# Substitutions in a nanobody against a CopG domain protein

The target is a ribbon-helix-helix CopG domain-containing protein from Betaproteobacteria: MTNYTEEHRVEEDTSDKLRILIEESGLTQNEALARFNRGQARKMALRTLKSYLASRDAKTRINCSDAILERMRKVLRQT

The starting binder is a 124-residue nanobody (VHH): QVQLQQSGGGLVQAGGSLRLSCAASGRTFRIKAVGWFRQAPGKEREFVGGIYLLSRRTTYADSVRGRFTISRDDAKATVYLQMNSLKPEDTAVYYCATAFFAGSLDDESEYDIWGQGTQVTVSS

Predicted structure:
Amino acid sequence: MTNYTEEHRVEEDTSDKLRILIEESGLTQNEALARFNRGQARKMALRTLKSYLASRDAKTRINCSDAILERMRKVLRQT
Amino acid sequence: QVQLQQSGGGLVQAGGSLRLSCAASGRTFRIKAVGWFRQAPGKEREFVGGIYLLSRRTTYADSVRGRFTISRDDAKATVYLQMNSLKPEDTAVYYCATAFFAGSLDDESEYDIWGQGTQVTVSS
């Protein structure tokens, strides 16, 4: 089987970036969410994270803010 | 404690092809992403393309999409940039860079270790 490389455009929306970030971390969604919520007075619900990560076509898809994306980057970098 | 060695550059006629190599040594298990950048004389360095090593997802700058392809050889800890249909405007010093955290591929600040650079010159 030859190696396969999937092409993705740079500069997709923040939810696309969030999905890639979590996937490339090797963590599950629950593990990433737990790190995101550490020390937060208000915690993100799993359903909210799943809405950010829903397929581009899904009616439940919501774009996350830049602040949410940047916080996830920060907490995942701490490994 | 990761070192990069680049090779494969040179002079080629327009329409030709070259393959650049970026060979990593040392603690290569730390590498999560590889990016290729280029800098032409008098211009700022620009993103060419990149790859996430876990998923093998790739992204390319619009100016090279369809002509350049990134591949890897895990056994050799080496990433390649195959450049086809070369144009004079592709003339530049090409750099590979590696990141220990899989951030945005096109963001230069995400990369921890940079190769020494390889000159590519495309004559008309």

The site centres on two helical stretches of the target, one bearing Ile20, Leu21, Glu23 and Glu24, the other Arg73 and Leu76, followed by Arg77 in a loop. Residues are numbered sequentially along each chain, without an antibody numbering scheme. All structures and effects on binding described here are computed, not measured.

The binder's CDR2 meets the first stretch through Tyr52, Leu54, Ser55 and Arg57, all of which contact target Glu24. In CDR3, Phe101 lies against target Leu21, Leu76 and Arg77, Ala102 rests on Glu24, Ser104 hydrogen-bonds to Arg73, and Glu110 pairs with Arg77. The binder's framework Asp62 adds a salt bridge to target Arg9.

## S55T/R57Q/F101Y

Swap in S55T/R57Q/F101Y and the binder is predicted to end up weaker than the starting design. Glutamine lacks the charge with which binder Arg57 pairs with target Glu23 and Glu24, threonine adds a branch beside a hydrogen bond, and tyrosine brings a hydroxyl toward the target's leucines. The variant has no reliable pose, and no single substitution can be blamed.

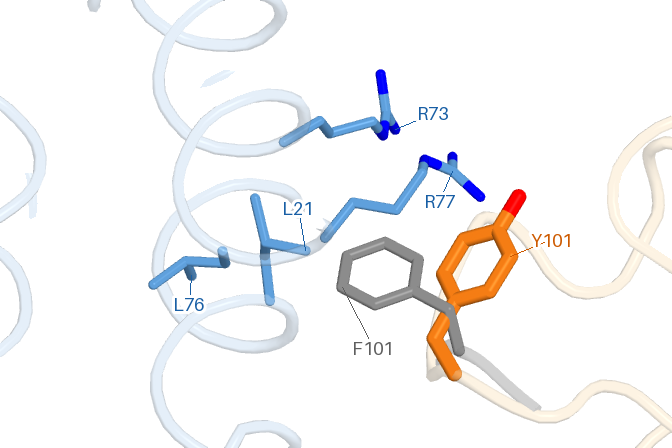
F101Y, laid onto the earlier pose near target Leu21, Arg73, Leu76 and Arg77, with the old side chain gray, the new one orange and target residues blue. These views use one predicted model apiece and draw its polar contacts as dashes; the text goes by what most predictions agree on, which may be fewer bonds.

## Y52N

For Y52N, the computed change in binding is a decrease. The binder's Tyr52 ring covers target Ile20 and Glu24, and the smaller, polar asparagine probably cannot replace that surface. The model no longer places the binder with confidence.

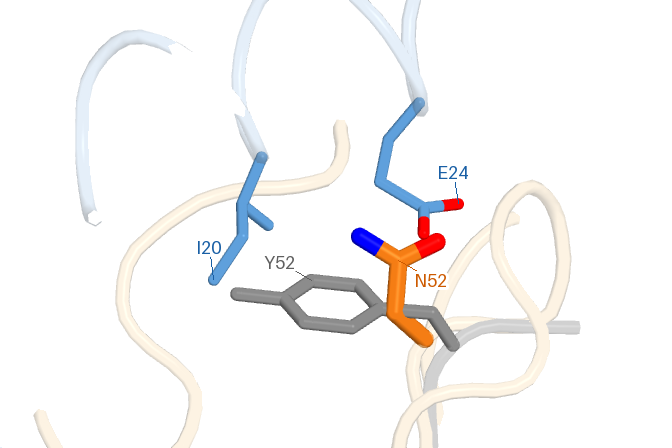
Y52N, laid onto the earlier pose beside target Ile20 and Glu24.

## S55T/T59P/A102V

In the S55T/T59P/A102V variant, predicted recognition of the target is poorer. Binder Ser55 and Ala102 both contact target Glu24, and branched replacements may crowd it. Thr59 has no stable contact, but proline could distort the CDR2 backbone. With the pose uncertain, these possibilities cannot be separated.

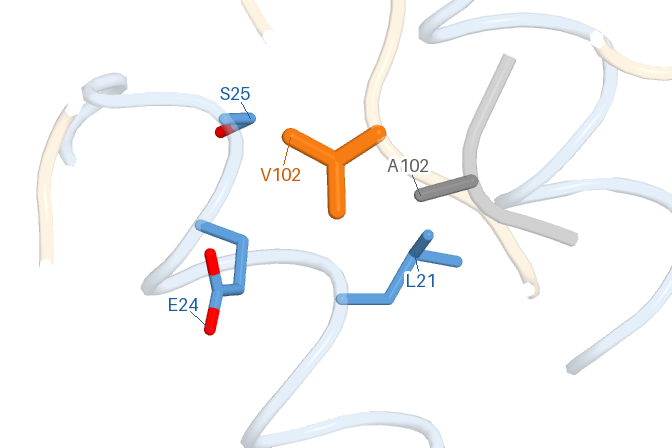
A102V near target Leu21, Glu24 and Ser25.

## R57F

Engineered into the starting design, R57F preserves modelled binding. The binder gives up its salt bridges to target Glu23 and Glu24, and Phe57 lies against Ile20 instead. As the pose shifts, the backbone at binder Leu54 and Ser55 hydrogen-bonds to Glu24, and binder Arg65 meets target His8. These gains appear to offset the loss, but the substitution is not kept.

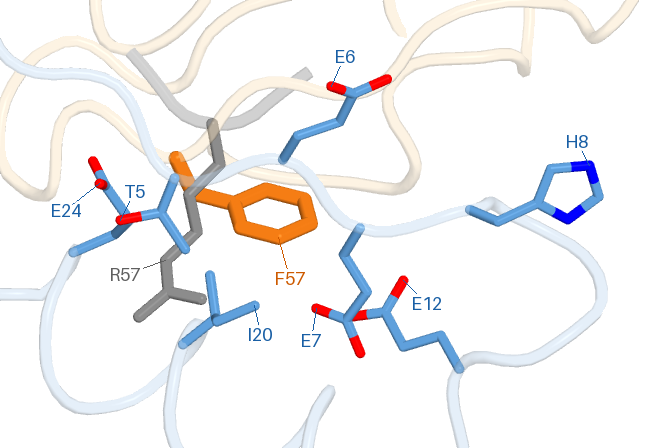
R57F with target residues including His8, Ile20 and Glu24.

## R57Y/T59K/D106W

Set against the starting design, R57Y/T59K/D106W is judged worse in predicted binding, and its placement is unresolved. Binder position 57 again loses its salt bridges, while Thr59 and Asp106 have no lasting contacts to lose. Since phenylalanine is tolerated at 57, the missing charge alone is an unlikely explanation.

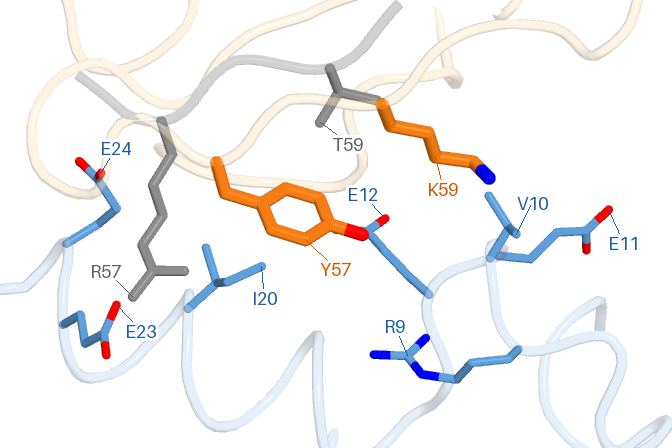
R57Y/T59K with target residues including Arg9, Glu12, Ile20, Glu23 and Glu24.

## A102S

Following A102S, computed affinity decreases. The methyl of binder Ala102 sits against target Glu24, and serine adds only a hydroxyl, yet no dependable pose emerges. The spot may be too tight for another atom, or may bury a polar group without offering it a partner.

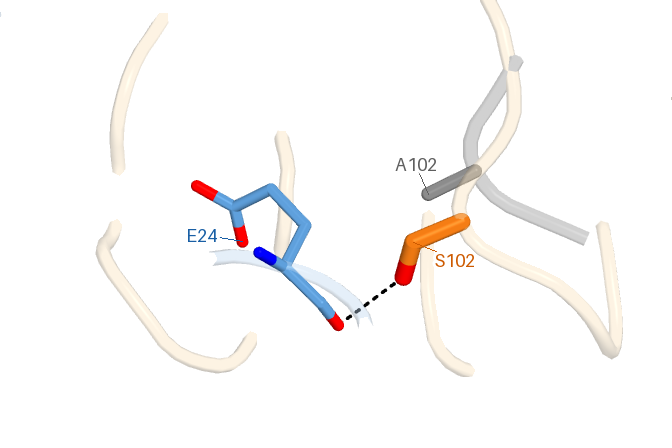
A102S beside target Glu24.

## L54G

Swap in L54G and the result is a weaker binder in the prediction. Glycine removes the side chain that binder Leu54 lays against target Glu24 and makes CDR2 more flexible. Either effect could explain why the complex no longer settles into a clear arrangement.

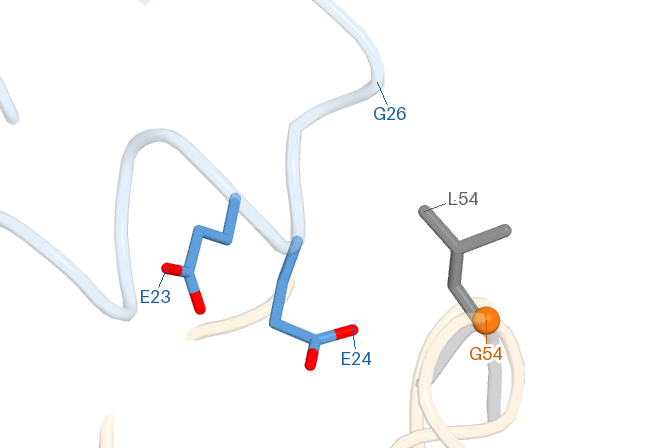
L54G near target Glu23, Glu24 and Gly26.

## T59F

T59F brings essentially no change in predicted binding. Binder Thr59 makes no consistent contact, and phenylalanine only grazes target Thr5 and Ile20 in a shifted pose. The ring seems to bury too little to help, so the starting design remains the best design so far.

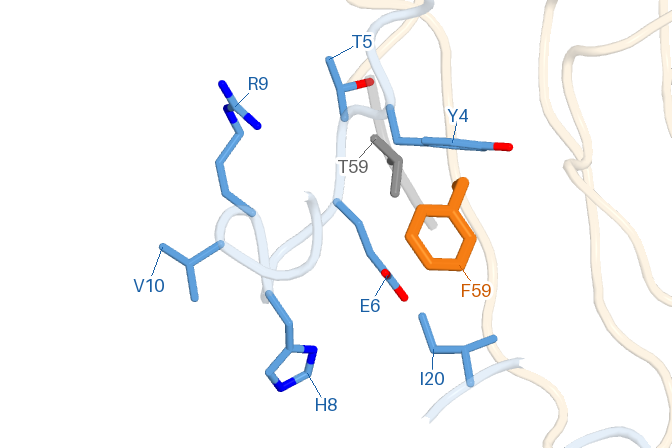
T59F with target residues including Thr5, His8 and Ile20.

## Y52M/T59V/F101M

With Y52M/T59V/F101M, modelled recognition is poorer and the pose is unreliable. Flexible methionines replace two binder rings, one on target Ile20 and Glu24, the other on Leu21, Leu76 and Arg77. Hydrophobic character without a defined shape may be insufficient, although neither methionine is tested apart from the other or from Val59.

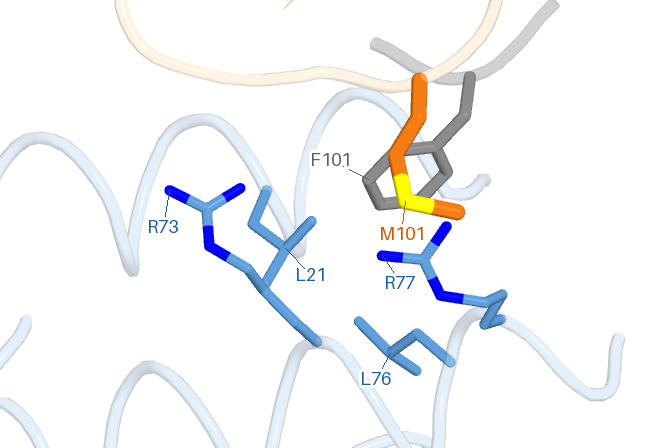
F101M among target Leu21, Arg73, Leu76 and Arg77.

## R56Y

Introduced into the starting design, R56Y is predicted to tighten binding. Binder Arg56 in CDR2 has no regular partner, whereas tyrosine reaches Asn3 near the target's N-terminus. That added packing plausibly accounts for the gain, and this becomes the best design so far.

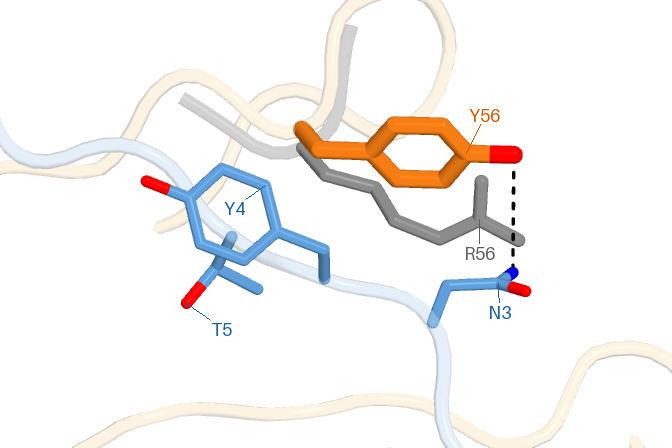
R56Y beside target Asn3, Tyr4 and Thr5.

## F101I

Compared with the R56Y design, F101I is judged far better in computed binding and is carried forward. Just before the substitution, binder Phe101 contacts target Leu21, Arg73, Leu76 and Arg77, and isoleucine contacts the same residues. A compact, branched side chain probably fits better between the leucines and the aliphatic stems of the arginines, letting the binder reseat.

In the shifted pose, binder Lys32 in CDR1 meets target Ser25, and the Ser55 backbone hydrogen-bonds to Glu24. Binder Asp112 takes over the salt bridge to Arg77 from Glu110, which now pairs with Arg73.

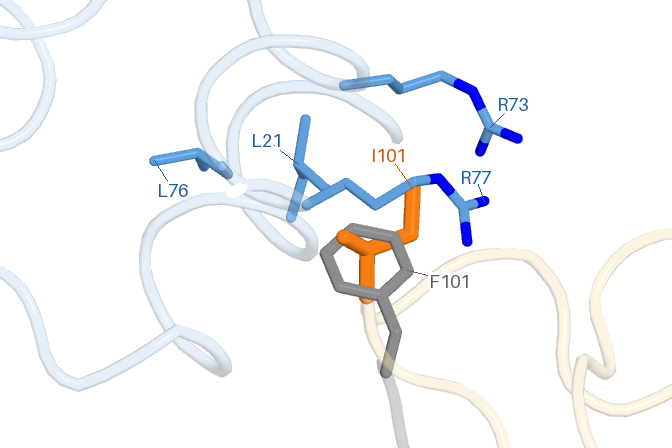
F101I among target Leu21, Arg73, Leu76 and Arg77.

## R27Q/L54K/S55R

After R27Q/L54K/S55R, predicted affinity falls sharply from that of the best design so far. The new positive charges look suited to the acidic helix: binder Arg55 pairs with target Glu23, Lys54 still lies against Glu24, and the backbone at positions 53 to 55 hydrogen-bonds to Glu24.

However, the Ser55 side-chain hydrogen bond disappears, the pose moves, and binder Lys32 leaves Ser25. Gln27 also loses a faint contact with target Thr79. The new bonds apparently do not repay the disturbance, though each substitution's share is unknown.

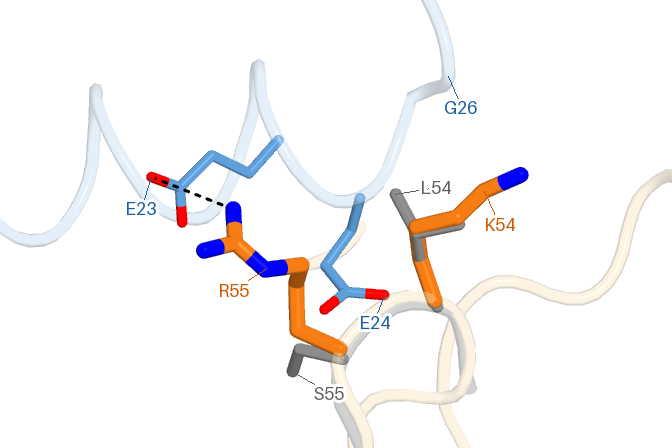
L54K/S55R near target Glu23, Glu24 and Gly26, with the old binder laid onto the new pose.

## Y52F

Swap in Y52F and the binder is expected to end up weaker. Phenylalanine keeps the packing of binder Tyr52 on target Ile20 and Glu24, but the pose shifts. The hydroxyl seems to matter, although the contacts do not show why.

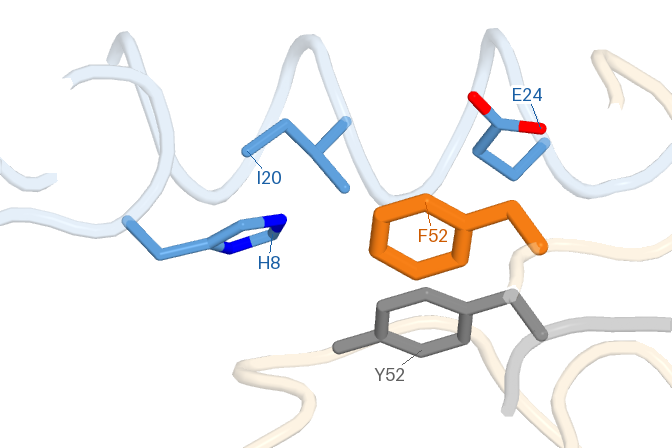
Y52F near target His8, Ile20 and Glu24.

## K32L/Y56L/F100A

For K32L/Y56L/F100A, the computed change in binding is a large decrease, with no trustworthy pose. Binder Lys32 lies against target Ser25, Phe100 only brushes Arg77, and Tyr56 by now has no persistent contact. Leucine may suit the polar Ser25 poorly, or the Phe100 ring may support CDR3, but neither idea is tested alone.

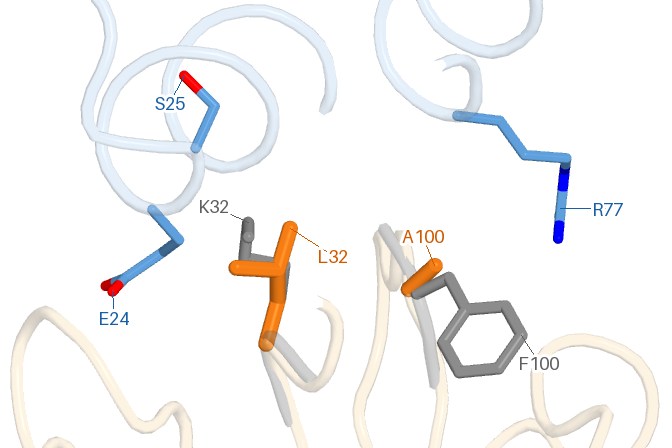
K32L/F100A, laid onto the earlier pose near target Glu24, Ser25 and Arg77.

## E110W

In the E110W variant, predicted recognition is much poorer. Binder Glu110 forms a salt bridge with target Arg73, while tryptophan only packs against that arginine in an altered pose. A bulky neutral ring appears to be a poor replacement for the complementary charge.

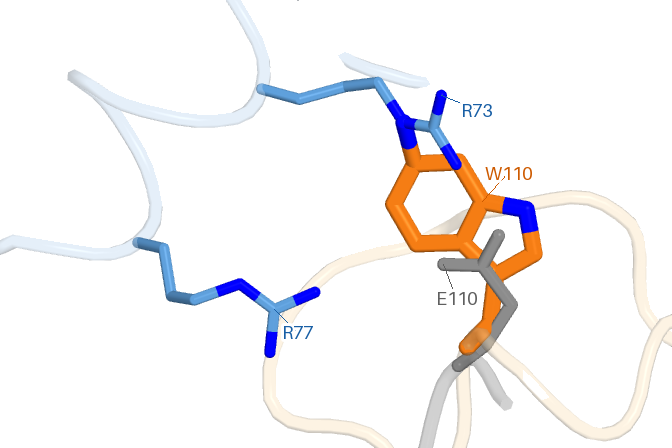
E110W beside target Arg73 and Arg77.

## F29D/Y56R/D107R

Engineered into the best design so far, F29D/Y56R/D107R tightens modelled binding and is kept. None of these binder positions, in CDR1, CDR2 and CDR3 respectively, holds a stable target contact before or after, so the contacts do not explain the gain. Y56R restores the original arginine, suggesting that the tyrosine is dispensable in this setting.

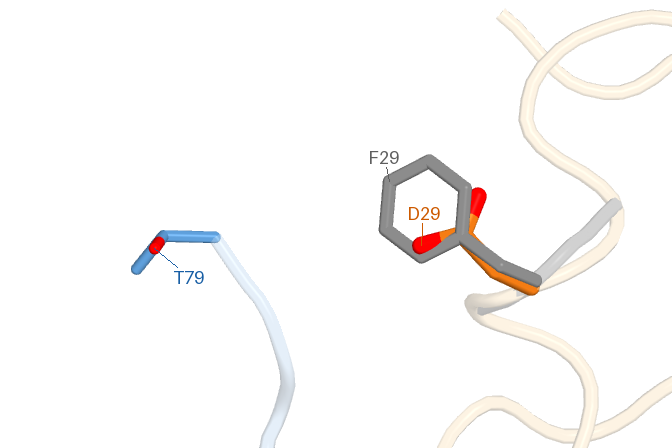
F29D with target Thr79.

## K32Y/S55H/F100W

Against the best design so far, K32Y/S55H/F100W is judged far worse in predicted binding. Each substitution adds bulk where the binder meets the target: Lys32 at Ser25, Ser55 at Glu24, and Phe100 marginally at Arg77. Crowding is plausible, but without a dependable pose it cannot be located.

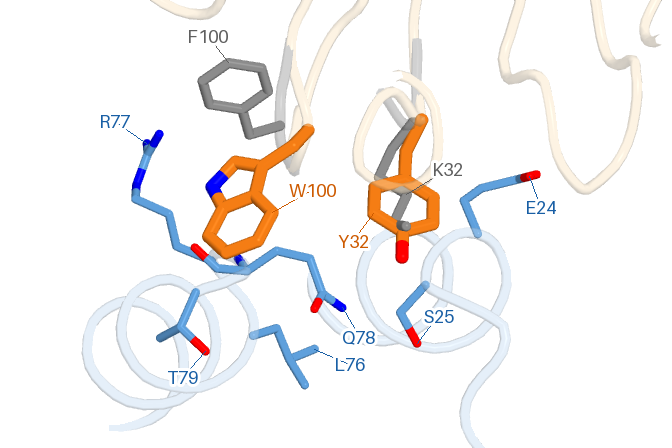
K32Y/F100W, laid onto the earlier pose near target residues including Glu24, Ser25 and Arg77.

## A102F

Following A102F, computed affinity drops steeply and the binder's placement becomes uncertain. A large ring replaces the methyl that binder Ala102 rests on target Glu24. Together with the serine result and the valine-containing variant, this suggests very little spare room.

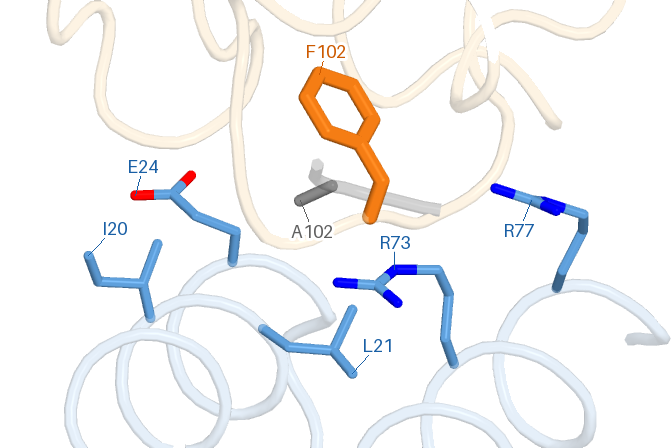
A102F among target Ile20, Leu21, Glu24, Arg73 and Arg77.

## The final design and what the target favors

The best design overall carries F29D/F101I/D107R relative to the start. It is predicted to bind far better, with a confidently modelled interface: QVQLQQSGGGLVQAGGSLRLSCAASGRTDRIKAVGWFRQAPGKEREFVGGIYLLSRRTTYADSVRGRFTISRDDAKATVYLQMNSLKPEDTAVYYCATAFIAGSLDRESEYDIWGQGTQVTVSS

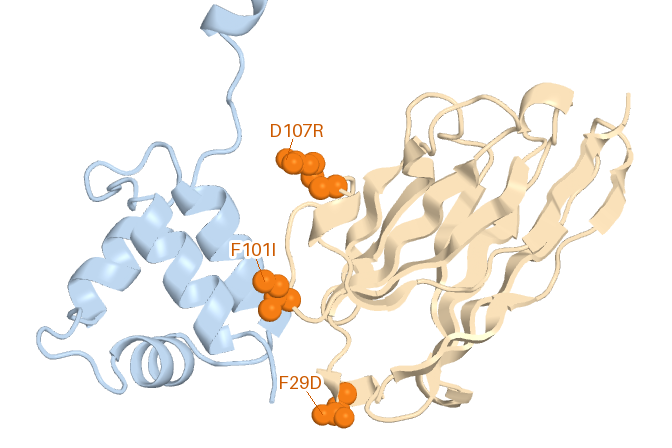
The final complex, with the target pale blue, the binder pale orange and the F29D/F101I/D107R side chains as orange spheres.

The predictions favor a compact, branched hydrophobic residue at binder position 101, where isoleucine gives the largest single-substitution gain and finally sits against target Leu21, Arg73 and Arg77. They also favor acidic partners for those arginines, Glu110 for Arg73 and Asp112 for Arg77, although only Glu110 is tested.

Around target Glu24, they favor a close fit from the binder: tyrosine at 52, also covering Ile20, leucine at 54 and alanine at 102. Ser55, which hydrogen-bonds to Glu24, and Lys32, against Ser25, look worth keeping, though they are only changed in combinations. Arg57 pairs with Glu23 and Glu24, but phenylalanine is tolerated there in the starting design.

The predictions argue against enlarging Ala102, trimming Tyr52 or Leu54, and trading the charge of Glu110 for bulk. They also caution against loading positions 54 and 55 with long basic side chains simply because the target helix is acidic.